# Tuning a minibinder against ribosomal protein bL9

The target is bL9, a protein of the large bacterial ribosomal subunit.

Target sequence: MNVILLDKIANLGSLGDQVSVKSGYARNFLFPQGKAVPATKSNVDLFEQRRAEYEAKLADQLAAAQARAEKVNALDAVTIASKAGDEGKLFGSIGTRDIADAVTAAGVEVKKSEVLMPHGTLREVGEFDIELHLHADVFANITLKVVPAE

Starting binder, 94 residues: SRAFYEGFSKTMFEIILDYVEELDEVLRELRAEGKDEDADLVMEFISLLFEILQYGPDEVRFEEMRAVMEKMEDKELAEEAIETIEKLYRKALQ

The two are predicted to dock like this:
């Protein structure tokens, strides 16, 4: 199906581009998230009338992500206490949700989806560098300290 | 690092989108049959695929996808989905 993009989307296009996409991608991702609309004549005309509004919205989203990144990068080390046993091995693991919750509790709202863990969950006490992907073009880092509970 | 977000080939992106089309049909069939618990799990699985499309391959997200499918009542569907993400994961690391 043909759609008009309302956002920049990697591997697909930029604001205002008309592109052909698969209907499951549009139905489950693009439309529910406001990232595209069907490329009907009516929607094309409405988009062109409102182009400046979409540009302003995307600029505001970028600026908000940059502000969040500055706050994240300014955080002191974020600490998670977890039950540990033999030689600092955790009884469980620490995943993206645990880290997002810890950063949010430290004062910067972060979603689970924004946390990157390319090498899997954490299973040991220690210090770890955790990267956050706050926006398509905005990244931030934290130092995470995993300490034994009690 | 930015290296993760440059790792997807155009071919891999298209393969994942084709798989989402298959899962979207499965989702709609499960809803039509009143199997809402399994349908919710398929929705969560699709959402994790979109996270991988947006943010690149990530071991934690692939592990979450396996965990989601292990909760499925439909064990055959879950087994097929797990095999598919394992193939995708291996290709994404090449």
């Amino acid at each position: 199906m043909n759609v008009i993009l309302l956002d920049k989307i990697a591997n697909l296009g930029s604001l205002g581009d008309q592109v052909s996409v698969k209907s499951g991608y549009a139905r489950n991702f693009l439309f529910p998230q406001g990232k595209a609309v069907p490329a009907t004549k009516s929607n094309v005309d409405l988009f062109e009338q409102r182009r400046a509004e979409y540009e302003a919205k995307l600029a505001d989203q970028l600026a908000a992500a940059q502000a969040r990144a500055e706050k994240v990068n300014a955080l002191d080390a974020v600490t998670i206490a977890s039950k540990a046993g033999d030689e600092g091995k955790l009884f469980g693991s620490i995943g993206t949700r645990d880290i997002a919750d810890a950063v949010t509790a430290a004062g910067v709202e972060v979603k689970k989806s924004e946390v990157l863990m390319p090498h899997g969950t954490l299973r040991e006490v220690g210090e770890f560098d955790i990267e956050l992907h706050l926006h398509a073009d905005v990244f931030a880092n934290i130092t995470l300290k995993v300490v034994p509970a009690e | 690092s930015r290296a993760f977000y440059e790792g997807f080939s155009k071919t891999m992106f298209e393969i994942i989108l084709d798989y989402v089309e298959e899962l979207d049909e499965v989702l709609r069939e499960l809803r039509a049959e009143g199997k809402d618990e399994d349908a919710d799990l398929v929705m969560e699985f699709i959402s994790l695929l979109f996270e991988i499309l947006q943010y690149g391959p990530d071991e934690v997200r692939f592990e979450e996808m396996r965990a989601v499918m292990e909760k499925m009542e439909d064990k055959e569907l879950a087994e097929e989905a797990i095999e598919t993400i394992e193939k995708l994961y291996r290709k994404a690391l090449q």

The site has two patches. Target residues K22 to F29 offer aromatic rings, positive charges and the start of a helix, while target residues K111 to T121, with T96, E131 and H133 nearby, offer a mix of side chains and exposed backbone. Below, residues belong to the binder unless marked as the target's.

All structures and binding outcomes here are computed predictions, not measurements. Each variant is compared with the reference, the best design so far.

## D18R/E21R/R28G

Problem: Does D18R/E21R/R28G sacrifice predicted binding strength?

Solution: Yes, severely, and no reliable pose remains. D18 formed a salt bridge with target K22, and E21 hydrogen-bonded to target S23 and the backbone of target G24 and Y25. Arginines probably suit this positive patch poorly, though R28G's share is unknown.

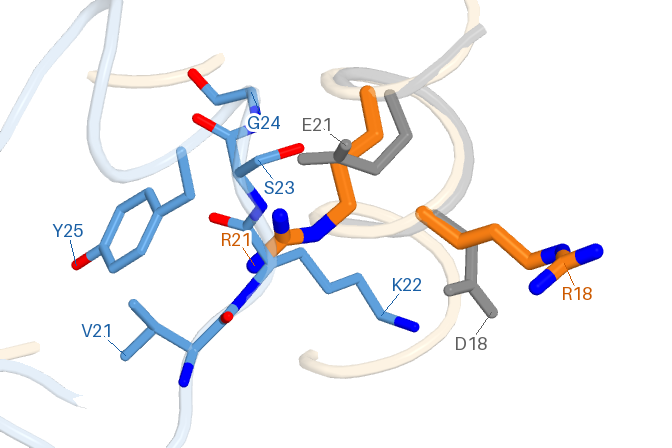
E21R and D18R laid onto the reference pose by target V21 to Y25, with old side chains gray, new ones orange and target residues blue. The close-ups each come from a single predicted structure, whose polar contacts are dashed; the text follows the consensus of the predictions, so the two can differ.

## L17I/E21H/F50L

Problem: Is modelled complex formation favoured or disfavoured by L17I/E21H/F50L?

Solution: Neither, so the reference stays. I17 still touches target Y25, H21 keeps a backbone hydrogen bond to target G24, and L50, like F50, contacts target Y25, N28 and F29. New packing by I46 and L53 may offset the hydrogen bonds lost at position 21.

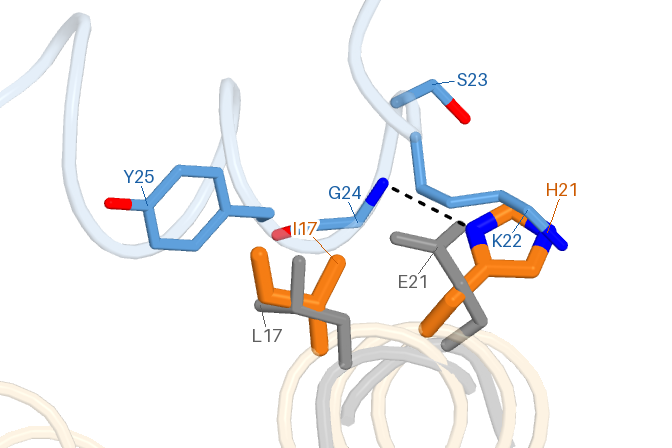
E21H and L17I beside target K22 to Y25.

## F50Y/Q54R/D58S

Problem: Is F50Y/Q54R/D58S a predicted upgrade?

Solution: No, a large downgrade, without a dependable pose. F50 and Q54 lay against target F29, and D58 hydrogen-bonded to the backbone of target M117. Both patches are altered together, so this variant cannot assign blame.

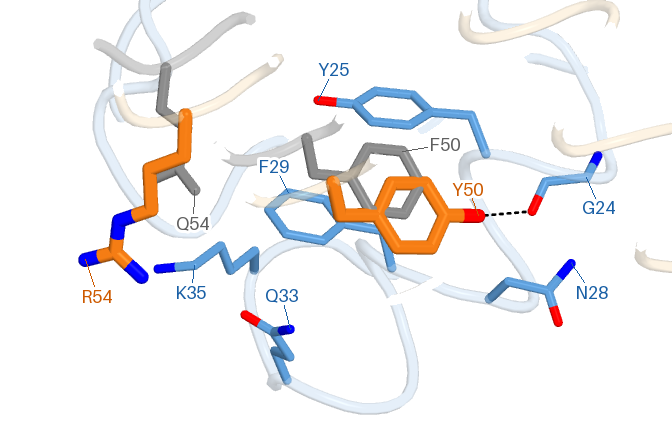
F50Y and Q54R near target Y25, N28, F29 and K35.

## F8M

Problem: Does F8M make this a weaker binder in the model?

Solution: No, predicted binding is about unchanged, and F8 stays. Neither side chain touches the target consistently, which probably explains the indifference.

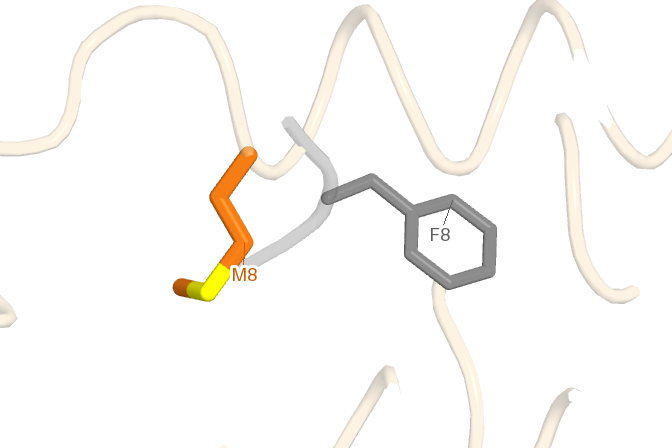
F8M, with the old binder laid onto the new pose and no target residue close enough to draw.

## V60L

Problem: Does V60L sacrifice predicted strength?

Solution: Yes. In helix 3, V60 nestles among target T96, M117, G120 and T121. Leucine trades target G120 for G95, and R61 loses its hydrogen bond to the backbone of target V115. The longer side chain may nudge the helix out of place.

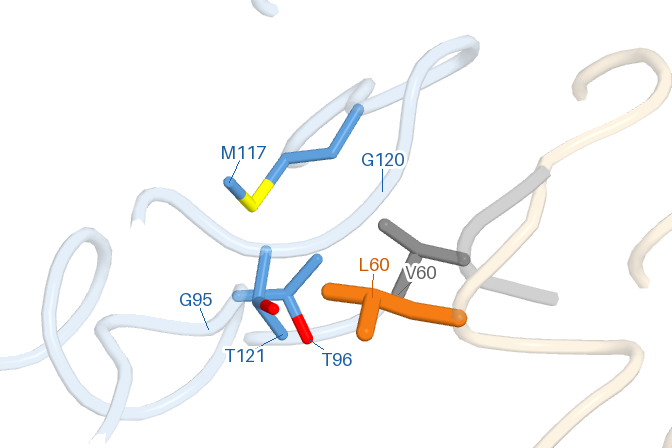
V60L among target G95, T96, M117, G120 and T121.

## F50Y

Problem: Does F50Y favour or disfavour complex formation in the model?

Solution: It strongly disfavours it, leaving no trustworthy pose. Tyrosine adds only a hydroxyl to the ring lying against target Y25, N28 and F29, so this spot probably lacks room or a partner for it. This mutation alone could explain the F50Y/Q54R/D58S result.

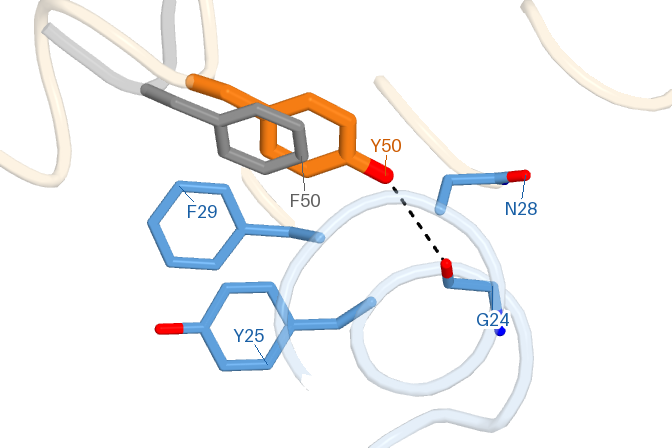
F50Y beside target G24, Y25, N28 and F29.

## R28Q/Q54E/K71R

Problem: Is R28Q/Q54E/K71R an upgrade?

Solution: No, more of a predicted sidegrade, and it is not kept. Q28 removes a positive charge near target R27, E54 gains a salt bridge with target K35, and position 71 has no lasting contact. Y5 loses contact with target H133, perhaps cancelling the better charge pairing.

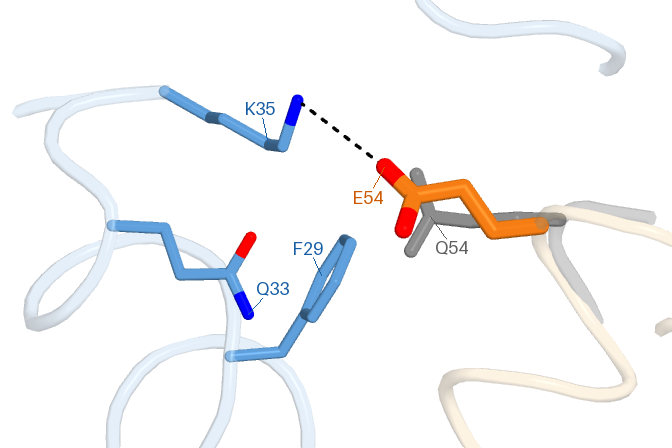
Q54E near target F29, Q33 and K35.

## L27T

Problem: Is L27T expected to make the binder weaker?

Solution: Yes, weaker. L27 only grazes target N28, yet with threonine both E21 and D24 stop packing against target G24. A small, polar, beta-branched residue may unsettle helix 1, which carries them.

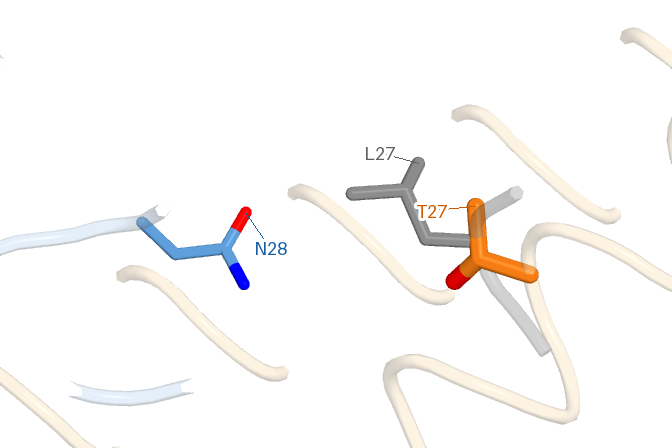
L27T near target N28.

## F50W

Problem: Does F50W sacrifice computed binding strength?

Solution: Yes, a great deal, and the binder cannot be placed with confidence. Tryptophan is probably too bulky for the space by target Y25 and F29. Together with F50Y, this suggests phenylalanine is near the size limit.

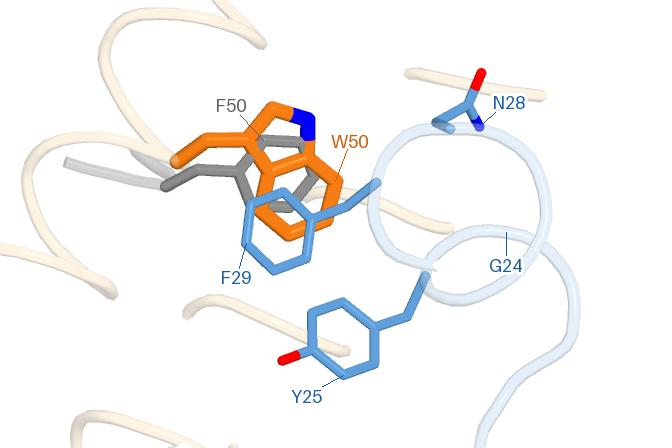
F50W beside target G24, Y25, N28 and F29.

## E21K

Problem: Is predicted complex formation favoured or disfavoured by E21K?

Solution: Heavily disfavoured, with no convincing pose. E21 accepts hydrogen bonds from the backbone of target G24 and Y25, where a helix begins. Such exposed amide groups suit a carboxylate. Lysine cannot accept those bonds and probably repels target K22.

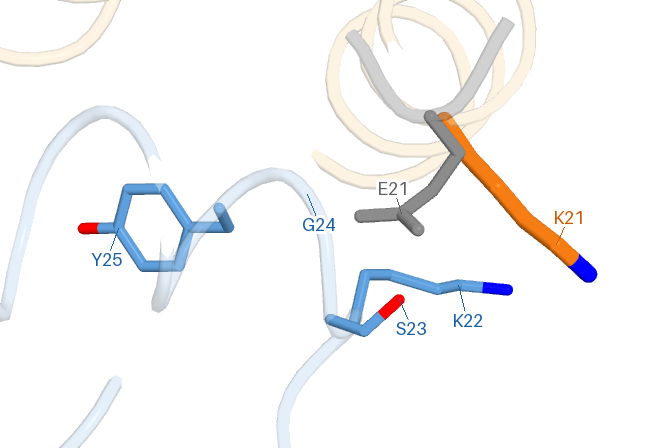
E21K beside target K22 to Y25.

## D24E/F50L/E51L

Problem: Is D24E/F50L/E51L an upgrade in the model?

Solution: No, a steep downgrade, with the pose left uncertain. D24 paired with target R27 and hydrogen-bonded to target N28, while E51 skimmed target S113. Since F50L was tolerated in another combination, suspicion falls on lengthening D24 or removing E51's charge.

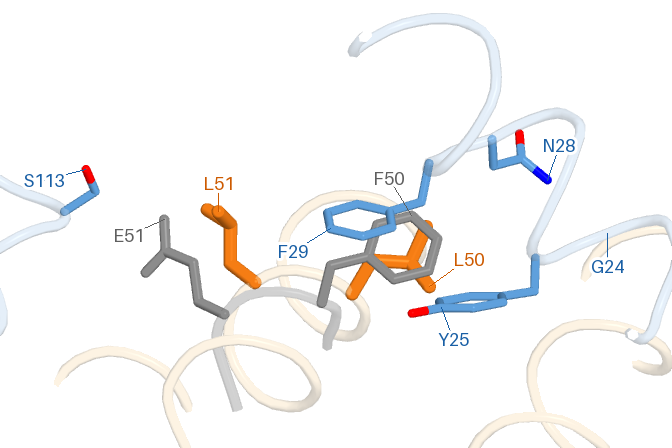
F50L and E51L with target Y25, N28, F29 and S113.

## I46L

Problem: Does I46L make this a weaker binder?

Solution: No, it is predicted to be much stronger, and this variant becomes the reference. Both isomers merely brush target N28, so the contacts do not explain the gain. Leucine's greater preference for helices might steady helix 2.

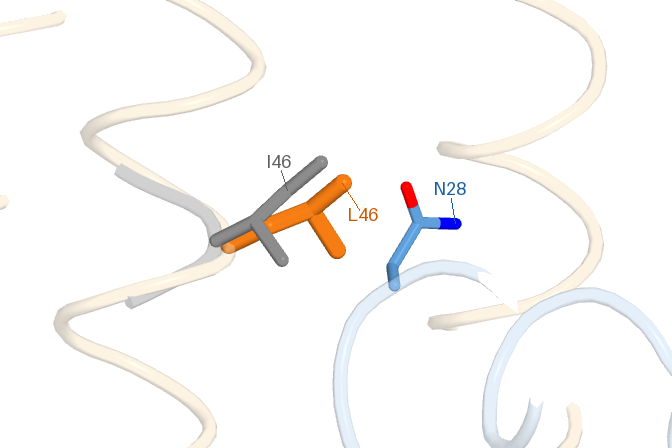
I46L near target N28.

## F50M/E59L/V60I

Problem: Does F50M/E59L/V60I sacrifice predicted strength?

Solution: Yes, relative to the I46L reference. M50 gives up contact with target N28, while L59 keeps E59's contacts. I60 gains a backbone hydrogen bond to target M117 but, like leucine, loses target G120. Either packing loss could contribute.

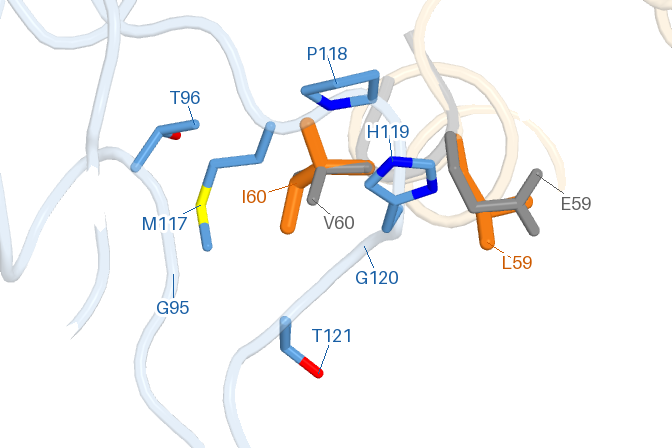
V60I and E59L near target T96 and M117 to T121.

## F4M/D24N/E51H

Problem: Does F4M/D24N/E51H favour or disfavour the modelled complex?

Solution: It disfavours it sharply, and no credible pose emerges. F4 rested on target P118, and neutral N24 cannot retain the salt bridge to target R27. Positions 24 and 51 again change together, so their effects remain entangled.

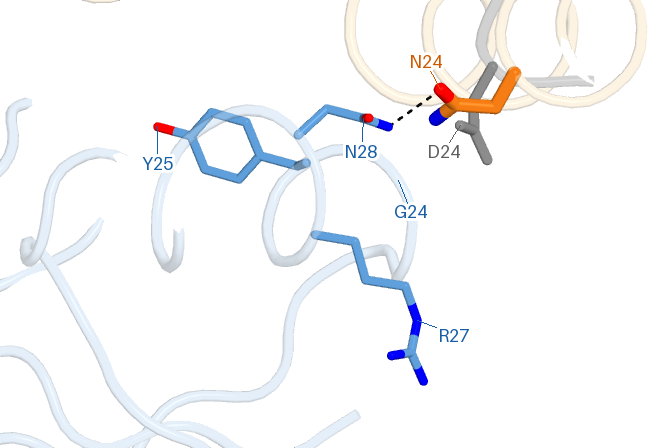
D24N beside target G24, Y25, R27 and N28.

## Y5F/K10Q/V20E

Problem: Is Y5F/K10Q/V20E a computed upgrade?

Solution: No, a major downgrade. Q10 gains a hydrogen bond to target N11, and F5 loses a faint contact with target F139. E20 bonds to target N28 and the backbone of target Y25, but E21 loses its own bond to that backbone. The adjacent carboxylates may compete for one site.

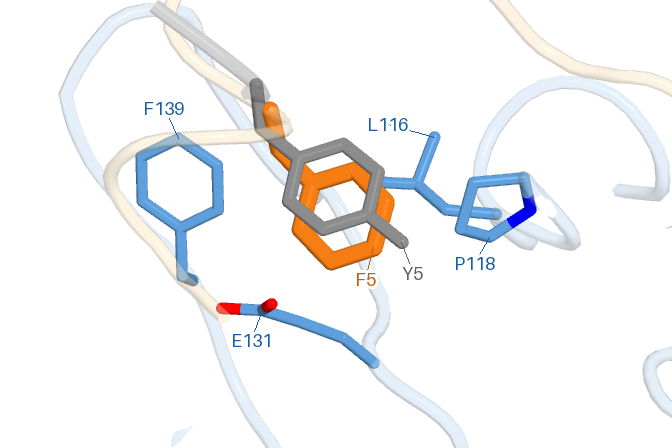
Y5F near target L116, P118, E131 and F139.

## K10L/D18K/R61K

Problem: Does K10L/D18K/R61K weaken predicted binding?

Solution: Yes. L10 gains packing against target N11, but K18 forfeits the salt bridge to target K22, and K61 loses arginine's hydrogen bonds to the backbone of target S113 and V115. These polar losses probably outweigh the added packing.

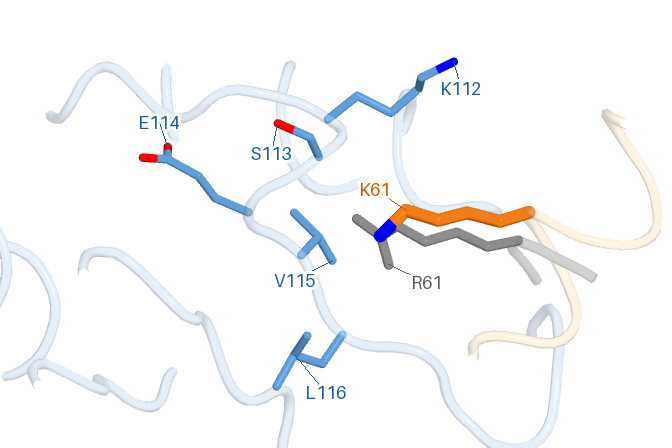
R61K beside target K112 to L116.

## Q54E/V60T/A67E

Problem: Does Q54E/V60T/A67E sacrifice binding strength?

Solution: No, predicted strength improves, and this becomes the reference. E54 exchanges contact with target F29 for a salt bridge to target K35. T60, shaped like valine, keeps all of V60's partners, and E67 has no steady target contact. No mutation can take sole credit, especially as Q54E also appeared in a sidegrade.

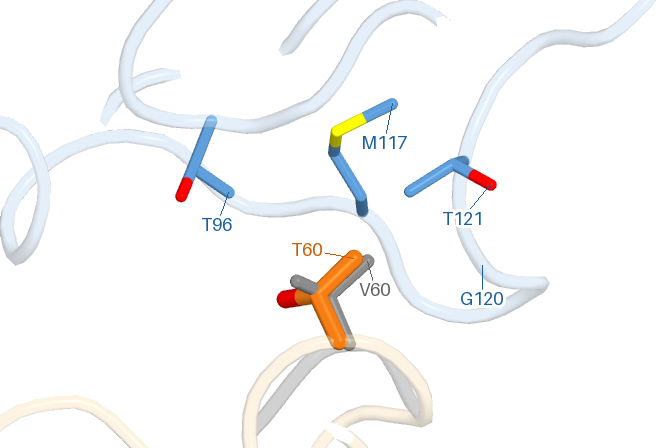
V60T among target T96, M117, G120 and T121.

## I46L/Q54E/V60T/A67E together

The best design overall carries these four mutations and is predicted to bind far better than the start, with a confidently modelled interface.

Final sequence: SRAFYEGFSKTMFEIILDYVEELDEVLRELRAEGKDEDADLVMEFLSLLFEILEYGPDETRFEEMREVMEKMEDKELAEEAIETIEKLYRKALQ

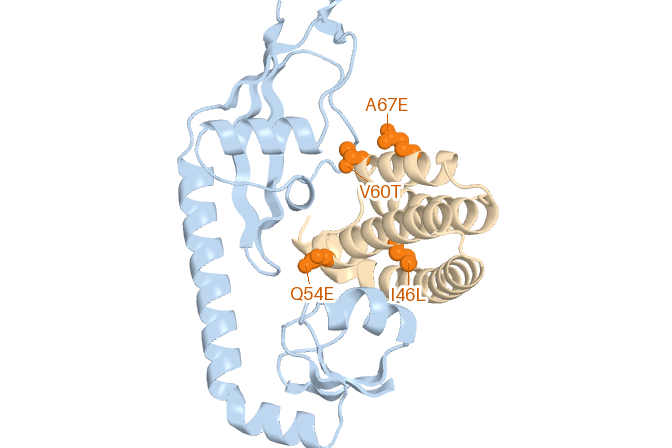
The whole final complex, with the target pale blue, the binder pale orange and side chains that differ from the start as orange spheres.

At the first patch, the predictions favour acidic side chains: D18 by target K22, E21 capping the target helix, D24 by target R27 and N28, and possibly E54 by target K35. Position 50 needs a hydrophobic side chain no larger than phenylalanine. At the edge of the interface, leucine is preferred at 27 and 46.

At the second patch, they favour a small branched residue at 60, valine or threonine, with D58 and R61 hydrogen-bonding to target backbone. E64 pairs with target K112, although it is never varied.

The predictions argue most directly against lysine at 21, threonine at 27, tyrosine or tryptophan at 50, and leucine at 60. Combined mutations also suggest avoiding positive charge at 18, another acid at 20, and replacements for D24.